The target is a YdcF family protein from Actinomycetota.

Target sequence: MRSAIVVPGHARRGRISSLCLELVREAERIAAATEVDAVVFSGWAPRGGNSEADQMRAAWRGPDVELVLEPTARVTAENAARTLPLLVARGIEHAVVVCAPLHLFRARFFFSRVYGAHGIATEFRAVTAGRTLHALLWELGATPAIRRHLRAARTELER

Starting minibinder sequence: SIEDKIFELLEEDNPDYAEVLRLAIKYMKENNIDLEYVRFHRDKIKELGKEGKISEEIAAKLLSEIEEYLAKND

Modelled complex:
């Protein structure tokens, strides 16, 4: 069974955050404990320069495994939609999505629907970092748009 | 938009969390939000409050707004 780890990025002021680094460390732990065929880093360049995906790859200290970049996604729905083709091209059947604990509902909402439509089983690993007022308010601000973002992602995939 | 302003404030080095809180509550009240997601937030706010990760004052304010939303939209 071919499997991948998928890590959506998070940056502040153009640099990946300490939370994002914790996501990379968790992906390293998963890759060390389980044979995986690829690790996919997904996230854009908010300030130009190196994308979140590039910075996560640069931070990787895990096992020797294929590292795949998706350097364009700006929101979680796009993380799911734009990593999907990369997984399909590699025959991936199972994905482990690494996320912050307060992000879990939105991550499940987008990734399970997008990946599930293409027969990719999806598992979620929440790190213990990022349980802050900042993250809570971020998720509250993101709540009203989740179905609109899902519709946009599905429309993008149909093209 | 109110969504854009919320994230713009959150991306600052020293975010004005009081203003973000006000805007997030307003955005929530002005929109039709999945009740399952609202209940998820309620549970997380309770957890964070119990653990001291957010102040009791902020937790109480958010819980009051969320319970009002649930009562009107259930």
């Amino acid at each position: 069974m071919r499997s991948a780890i998928v890590v959506p990025g998070h940056a502040r002021r153009g640099r990946i955050s300490s939370l994002c680094l914790e996501l990379v460390r968790e992906a390293e732990r998963i890759a060390a404990a389980t044979e995986v065929d690829a690790v996919v880093f997904s996230g854009w360049a908010p300030r130009g320069g190196n994308s979140e995906a590039d910075q996560m790859r640069a931070a990787w200290r895990g096992p020797d495994v294929e590292l795949v970049l998706e350097p364009t996604a700006r929101v979680t729905a796009e993380n799911a939609a734009r990593t999907l083709p990369l997984l399909v091209a590699r025959g991936i059947e199972h994905a482990v999505v690494v996320c912050a604990p307060l992000h879990l509902f939105r991550a499940r909402f987008f990734f399970s629907r997008v990946y599930g439509a293409h027969g990719i089983a999806t598992e979620f690993r929440a790190v213990t970092a990022g349980r802050t007022l900042h993250a809570l308010l971020w998720e509250l601000g993101a709540t009203p748009a989740i179905r609109r973002h899902l519709r946009a992602a599905r429309t993008e995939l149909e093209r | 938009s109110i969504e854009d302003k919320i994230f713009e404030l959150l991306e600052e080095d020293n975010p004005d969390y009081a203003e973000v809180l006000r805007l997030a509550i307003k955005y929530m009240k002005e929109n039709n939000i999945d009740l399952e997601y609202v209940r998820f937030h309620r549970d997380k706010i309770k957890e964070l409050g119990k653990e001291g990760k957010i102040s009791e004052e902020i937790a109480a304010k958010l819980l009051s707004e969320i319970e009002e939303y649930l009562a009107k939209n259930d």

All structures and binding outcomes here come from computed models of the complex, not from measurements.

The first round tries F7W in the binder's helix 1, where the phenylalanine rests against the target's W138, G141 and A142. Predicted outcome: a large loss of affinity. The variant cannot be placed reliably on the target, so its contacts are unknown. Glycine and alanine let a ring lie close to the target's backbone, and the larger indole may not fit that spot.

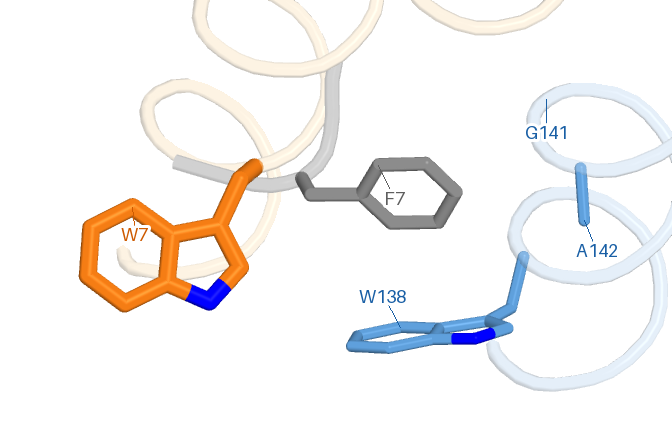
F7W laid onto the earlier design's pose, with the old side chain gray, the new one orange and target residues W138, G141 and A142 blue. Only one of the repeated predictions is pictured each time, with dashes for its possible hydrogen bonds; some don't hold up in repeat predictions, and the text doesn't count them.

Binder residue A24, in helix 2, only grazes the target's L140. When A24L is introduced into the running best, still the starting design, predicted binding declines sharply. The leucine reaches target L137 and L140, and binder L48 shifts from target R131 to T132. Meanwhile, binder I6 leaves target G141, and binder E47 loses its salt bridge to R131. The added bulk seems to disturb how the helices sit.

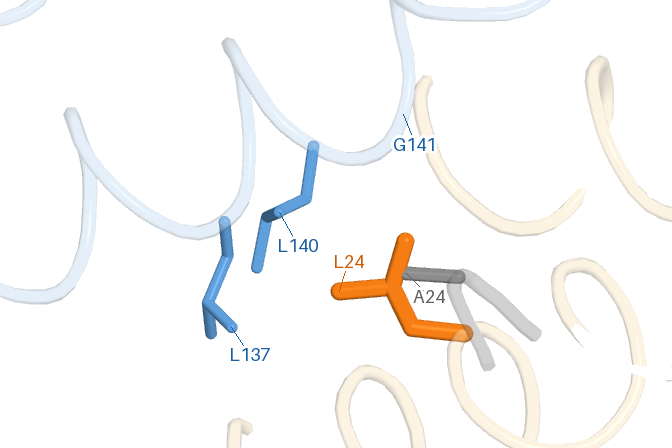
A24L with target residues L137, L140 and G141.

Consider D34P, which replaces an aspartate that forms a salt bridge from a binder loop to the target's R147. Modelled binding is far worse, and no dependable bound arrangement emerges. Proline removes the charge and restricts the backbone, and either could be responsible.

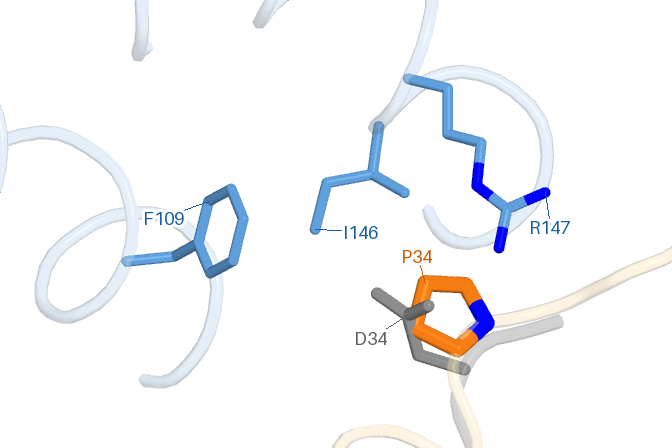
D34P with target residues F109, I146 and R147.

The next round, D34L, exchanges the same partner of target R147 for a hydrophobic side chain. The predicted outcome is a steep drop in affinity, with the binder's placement uncertain. Since leucine lacks proline's backbone constraint, the loss of the aspartate itself is the likelier common cause.

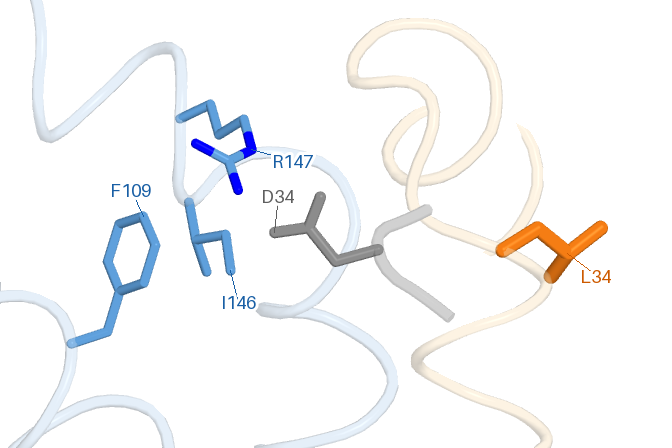
D34L overlaid on the earlier design's pose, beside target residues F109, I146 and R147.

In helix 2, the binder's Y27 lies against target G141 and P144. With Y27M in place, computed binding improves. Methionine keeps both contacts and adds target L140, perhaps because a flexible chain follows this nonpolar surface better than a rigid ring. Elsewhere, binder E3 trades its salt bridge with target R148 for contact with P144, which binder I33 stops touching. Y27M is carried forward in the running best.

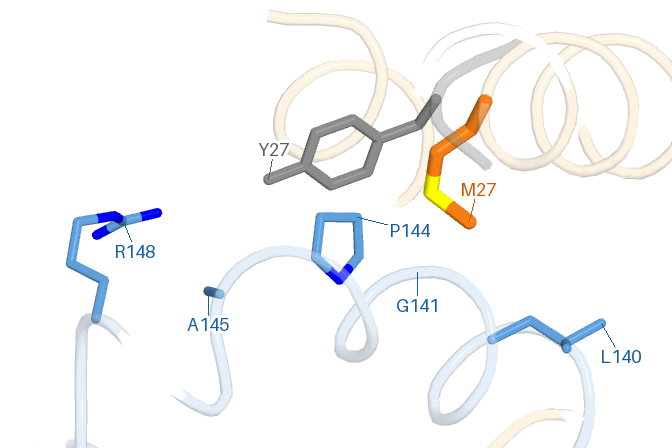
Y27M with target residues L140, G141, P144, A145 and R148.

Take I45Y, at a position in the binder's helix 3 that touches target L136. It is predicted to weaken binding greatly. Tyrosine still meets L136 but finds no new partner, and binder L48 loses contact with target L102. The long ring may crowd a patch that suits a compact aliphatic residue.

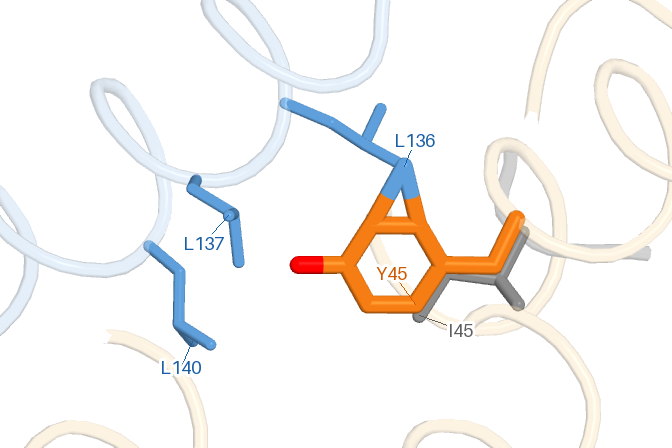
I45Y with target residues L136, L137 and L140.

E51K reverses the charge of a binder residue in helix 3 that pairs with the target's R131. Predicted outcome: much lower affinity. The lysine makes no lasting contact with the target. The likely reason is electrostatic, as a salt bridge gives way to a positive charge near an arginine.

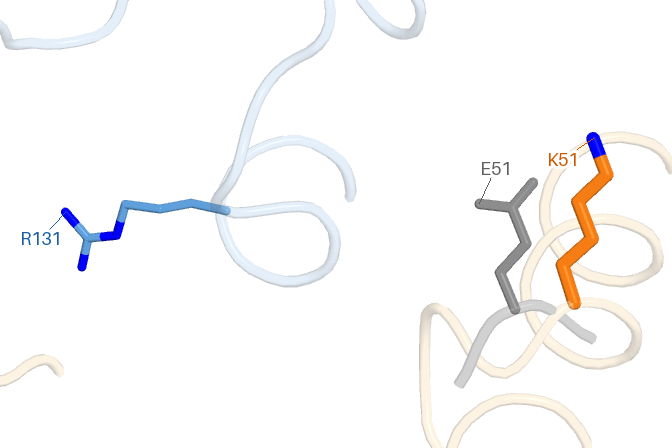
E51K with target residue R131.

The binder's loop residue I33 now touches only target T143. When I33L enters the running best, predicted binding strengthens. Leucine meets both T143 and P144, while binder D34 gains contact with target I146, binder F40 reaches target L102, and binder H41 forms a hydrogen bond to T143. Moving the side chain's branch outward may help the loop and the adjoining helix settle. The running best now carries Y27M and I33L.

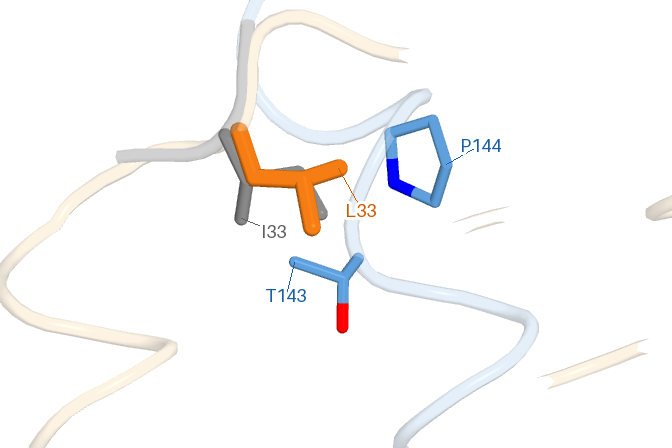
I33L with target residues T143 and P144.

Consider D34L on this new background, where the binder's aspartate touches target I146 as well as pairing with R147. Expected binding falls steeply, and again the model finds no trustworthy placement. Even with a hydrophobic neighbor available, leucine apparently cannot make up for the charge pair.

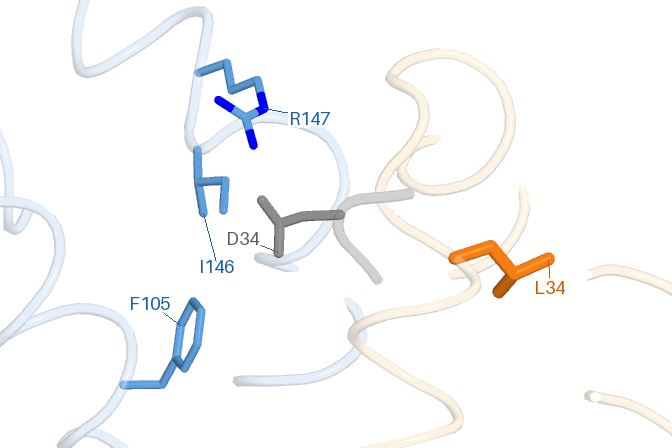
D34L superimposed on the earlier design's pose, near target residues F105, I146 and R147.

The round for L10Y alters a leucine in the binder's helix 1 that nestles among target H134, L137 and W138. The computed result is a large loss of affinity. No reliable complex is available to inspect, but a site bordered by these bulky residues plausibly has little room for a ring and its hydroxyl.

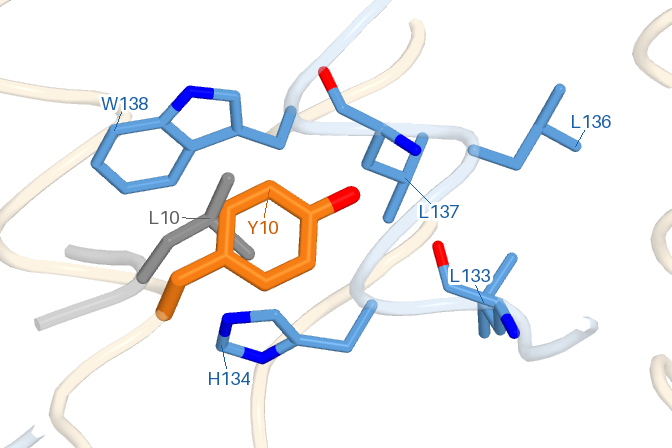
L10Y laid onto the earlier design's pose, among target residues L133, H134, L136, L137 and W138.

Binder A24 has no persistent target contact in the running best. When A24W is introduced, modelled binding declines. Tryptophan lies against target L140 and hydrogen-bonds to its backbone, and binder Y37 gains packing with target E139. However, the binder's M27, N31 and D34 lose their contacts with target L140, P144 and I146, respectively. Both larger residues tried here seem to gain contacts at their neighbors' expense, though size alone cannot explain why leucine costs more.

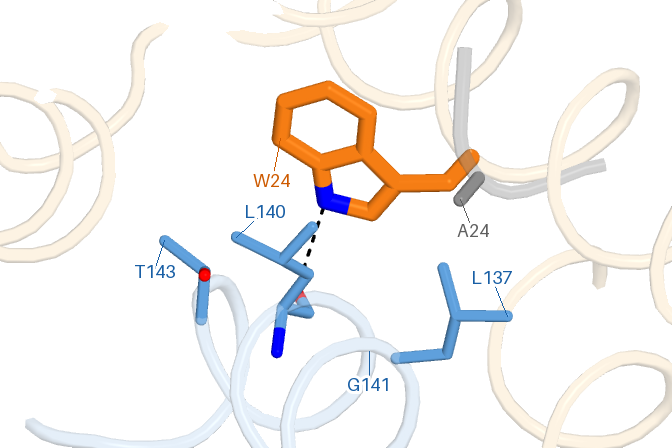
A24W with target residues L137, L140, G141 and T143.

Now take H41Q in the binder's helix 3, where histidine touches target E139 and L140 and hydrogen-bonds to T143. It leaves predicted binding about the same. Glutamine preserves these interactions and adds a hydrogen bond to the E139 backbone, while binder F40 loses target L102. A neutral amide appears able to stand in for the ring, but the running best keeps H41.

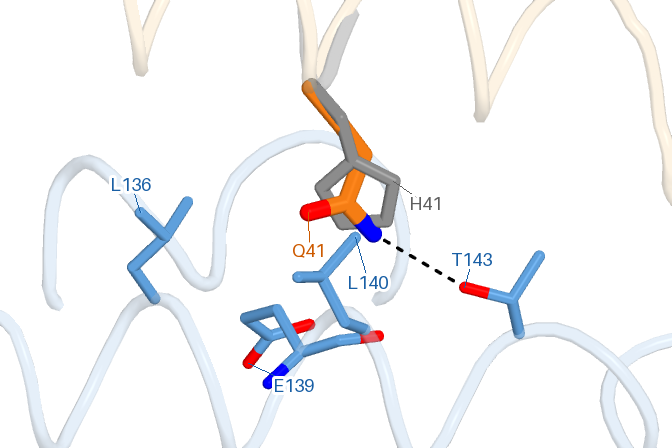
H41Q with target residues L136, E139, L140 and T143.

F7K puts a flexible, charged chain in place of the binder ring that covers target W138, G141 and A142. Predicted outcome: a loss of affinity. Lysine retains only W138, and the binder's E3, D34 and Y37 lose contact with target P144, I146 and R106, respectively. Together with F7W, this suggests that the site favors a nonpolar ring of phenylalanine's size.

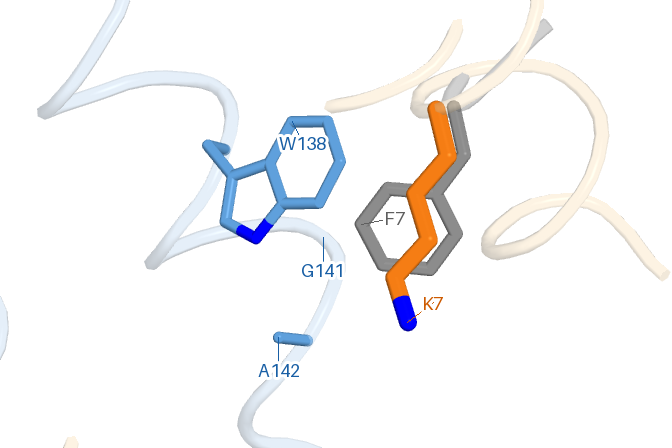
F7K with target residues W138, G141 and A142.

From helix 3, the binder's Y37 touches target F105, R106, T143 and I146, and hydrogen-bonds to both the backbone and side chain of E139. When Y37A is made, computed binding improves. Alanine keeps only F105. Binder F40 moves from target L102 to L104, and binder D34 and L62 let go of target I146 and L140, respectively. The contacts do not explain the gain, although the tyrosine may have carried a cost in crowding or in burying polar groups. Y37A joins Y27M and I33L in the running best.

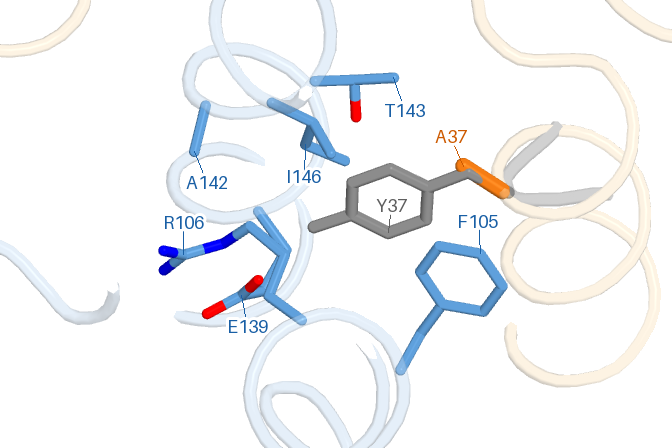
Y37A with target residues F105, R106, E139, A142, T143 and I146.

Consider V20A, which shortens a side chain in the binder's helix 2 that rests on target L137. Expected binding hardly changes. Alanine only brushes L137, but binder L21 now reaches it, which may compensate. Binder Y17 also gains a hydrogen bond to target H134 as binder L10 loses its backbone hydrogen bond there. The running best retains V20.

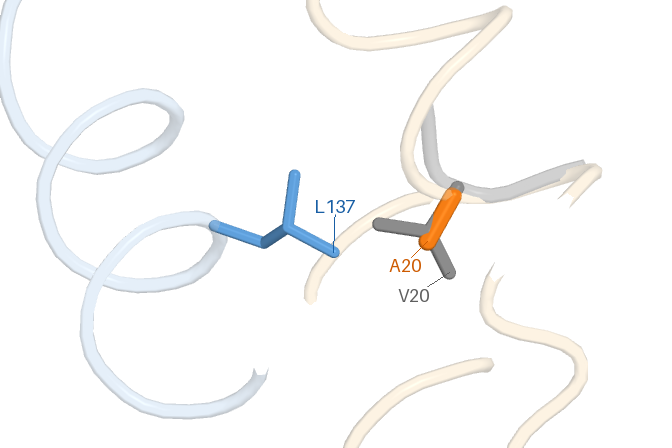
V20A with target residue L137.

In the round for L48D, the residue replaced is a leucine in the binder's helix 3 that contacts target L102, R131 and L136. The prediction is a large loss of affinity. Aspartate touches only target T132 and forms no salt bridge with R131. Binder Y17 gains hydrogen bonds to target R131 and H134, binder D13 switches from target R13 to R12, and binder L10 and E12 lose their backbone hydrogen bonds to the target. Putting a charge in place of this hydrophobic support probably shifts the wider interface.

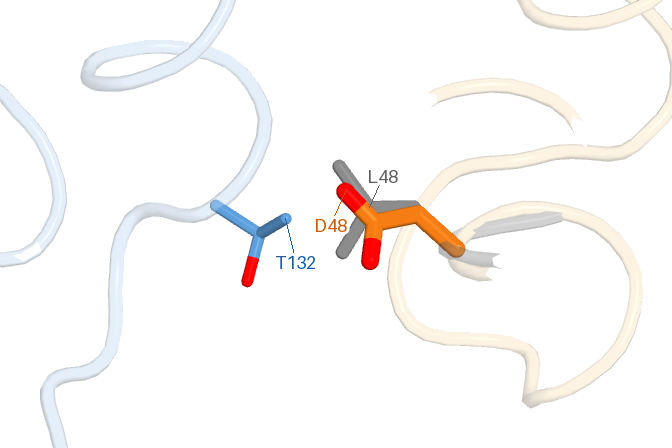
L48D beside target residue T132, with the old binder laid onto the new pose.

Near the start of helix 1, binder E3 leans on target P144. When E3S is introduced, predicted binding holds steady. Serine hydrogen-bonds to the backbone of target G141, binder M27 loses its contact with that glycine, and binder L62 reaches target L140. These exchanges seem to cancel out, and the replacement is not carried forward.

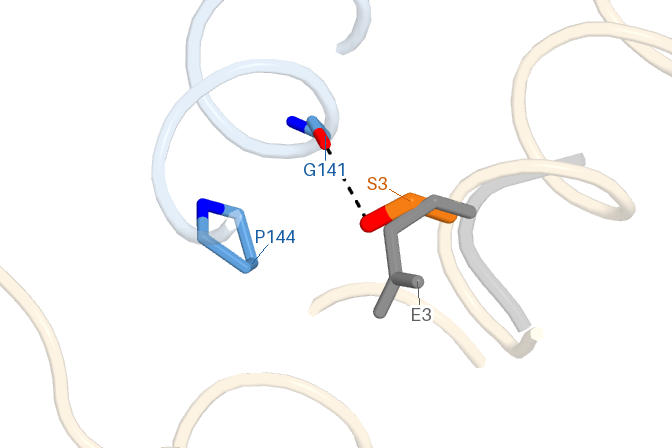
E3S with target residues G141 and P144.

Consider H41D, at the binder histidine that sits against target E139 and L140 and hydrogen-bonds to T143. Modelled binding is far weaker, and no bound arrangement can be trusted. Unlike the tolerated glutamine, aspartate brings a negative charge close to E139, and it may also be too short to reach T143.

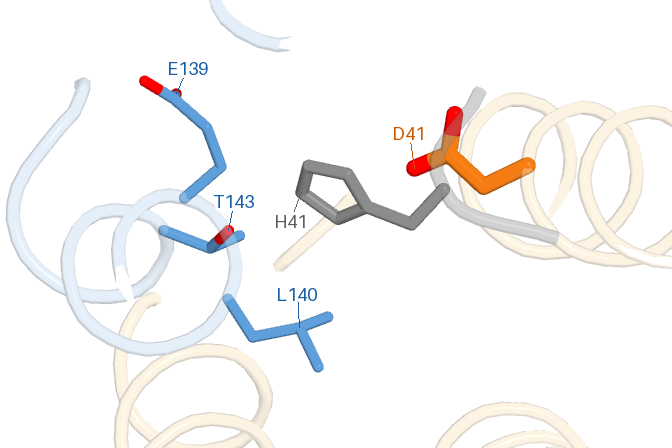
H41D overlaid on the earlier design's pose, with target residues E139, L140 and T143.

The best design overall combines Y27M, I33L and Y37A. It is predicted to bind far better than the starting design, and its interface is modelled with confidence.

Final sequence: SIEDKIFELLEEDNPDYAEVLRLAIKMMKENNLDLEAVRFHRDKIKELGKEGKISEEIAAKLLSEIEEYLAKND

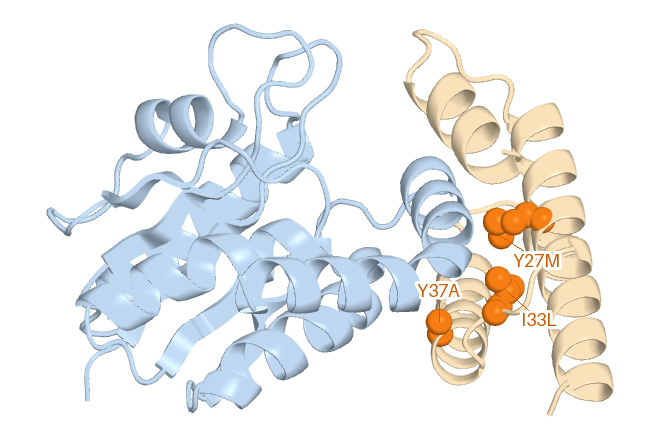
The whole final complex, with the target pale blue, the binder pale orange and the side chains changed by Y27M, I33L and Y37A as orange spheres.

Against this target, the predictions favor nonpolar side chains of closely matched size along the helical surface from L133 to P144. On the binder, that means phenylalanine at 7 over target W138, G141 and A142, leucine at 10 among target H134, L137 and W138, and aliphatic residues at 45 and 48 against target L136. Methionine at 27 and leucine at 33 are preferred around target P144. Alanine is preferred at 37, beside target F105, even though tyrosine touches more of the target.

Among polar interactions, the predictions favor acidic residues at binder positions 34 and 51, facing target R147 and R131, and a histidine or glutamine at 41 that can hydrogen-bond to target T143. Binder positions 3 and 20 accept serine and alanine, respectively, with little predicted effect.

The models argue against larger rings at binder positions 7, 10 and 45, added bulk at 24, loss of the aspartate at 34, positive charge at 7 or 51, and negative charge at 41 or 48. Extra contacts at one position are no guarantee of better predicted binding, so each replacement is best judged by what happens across the whole interface.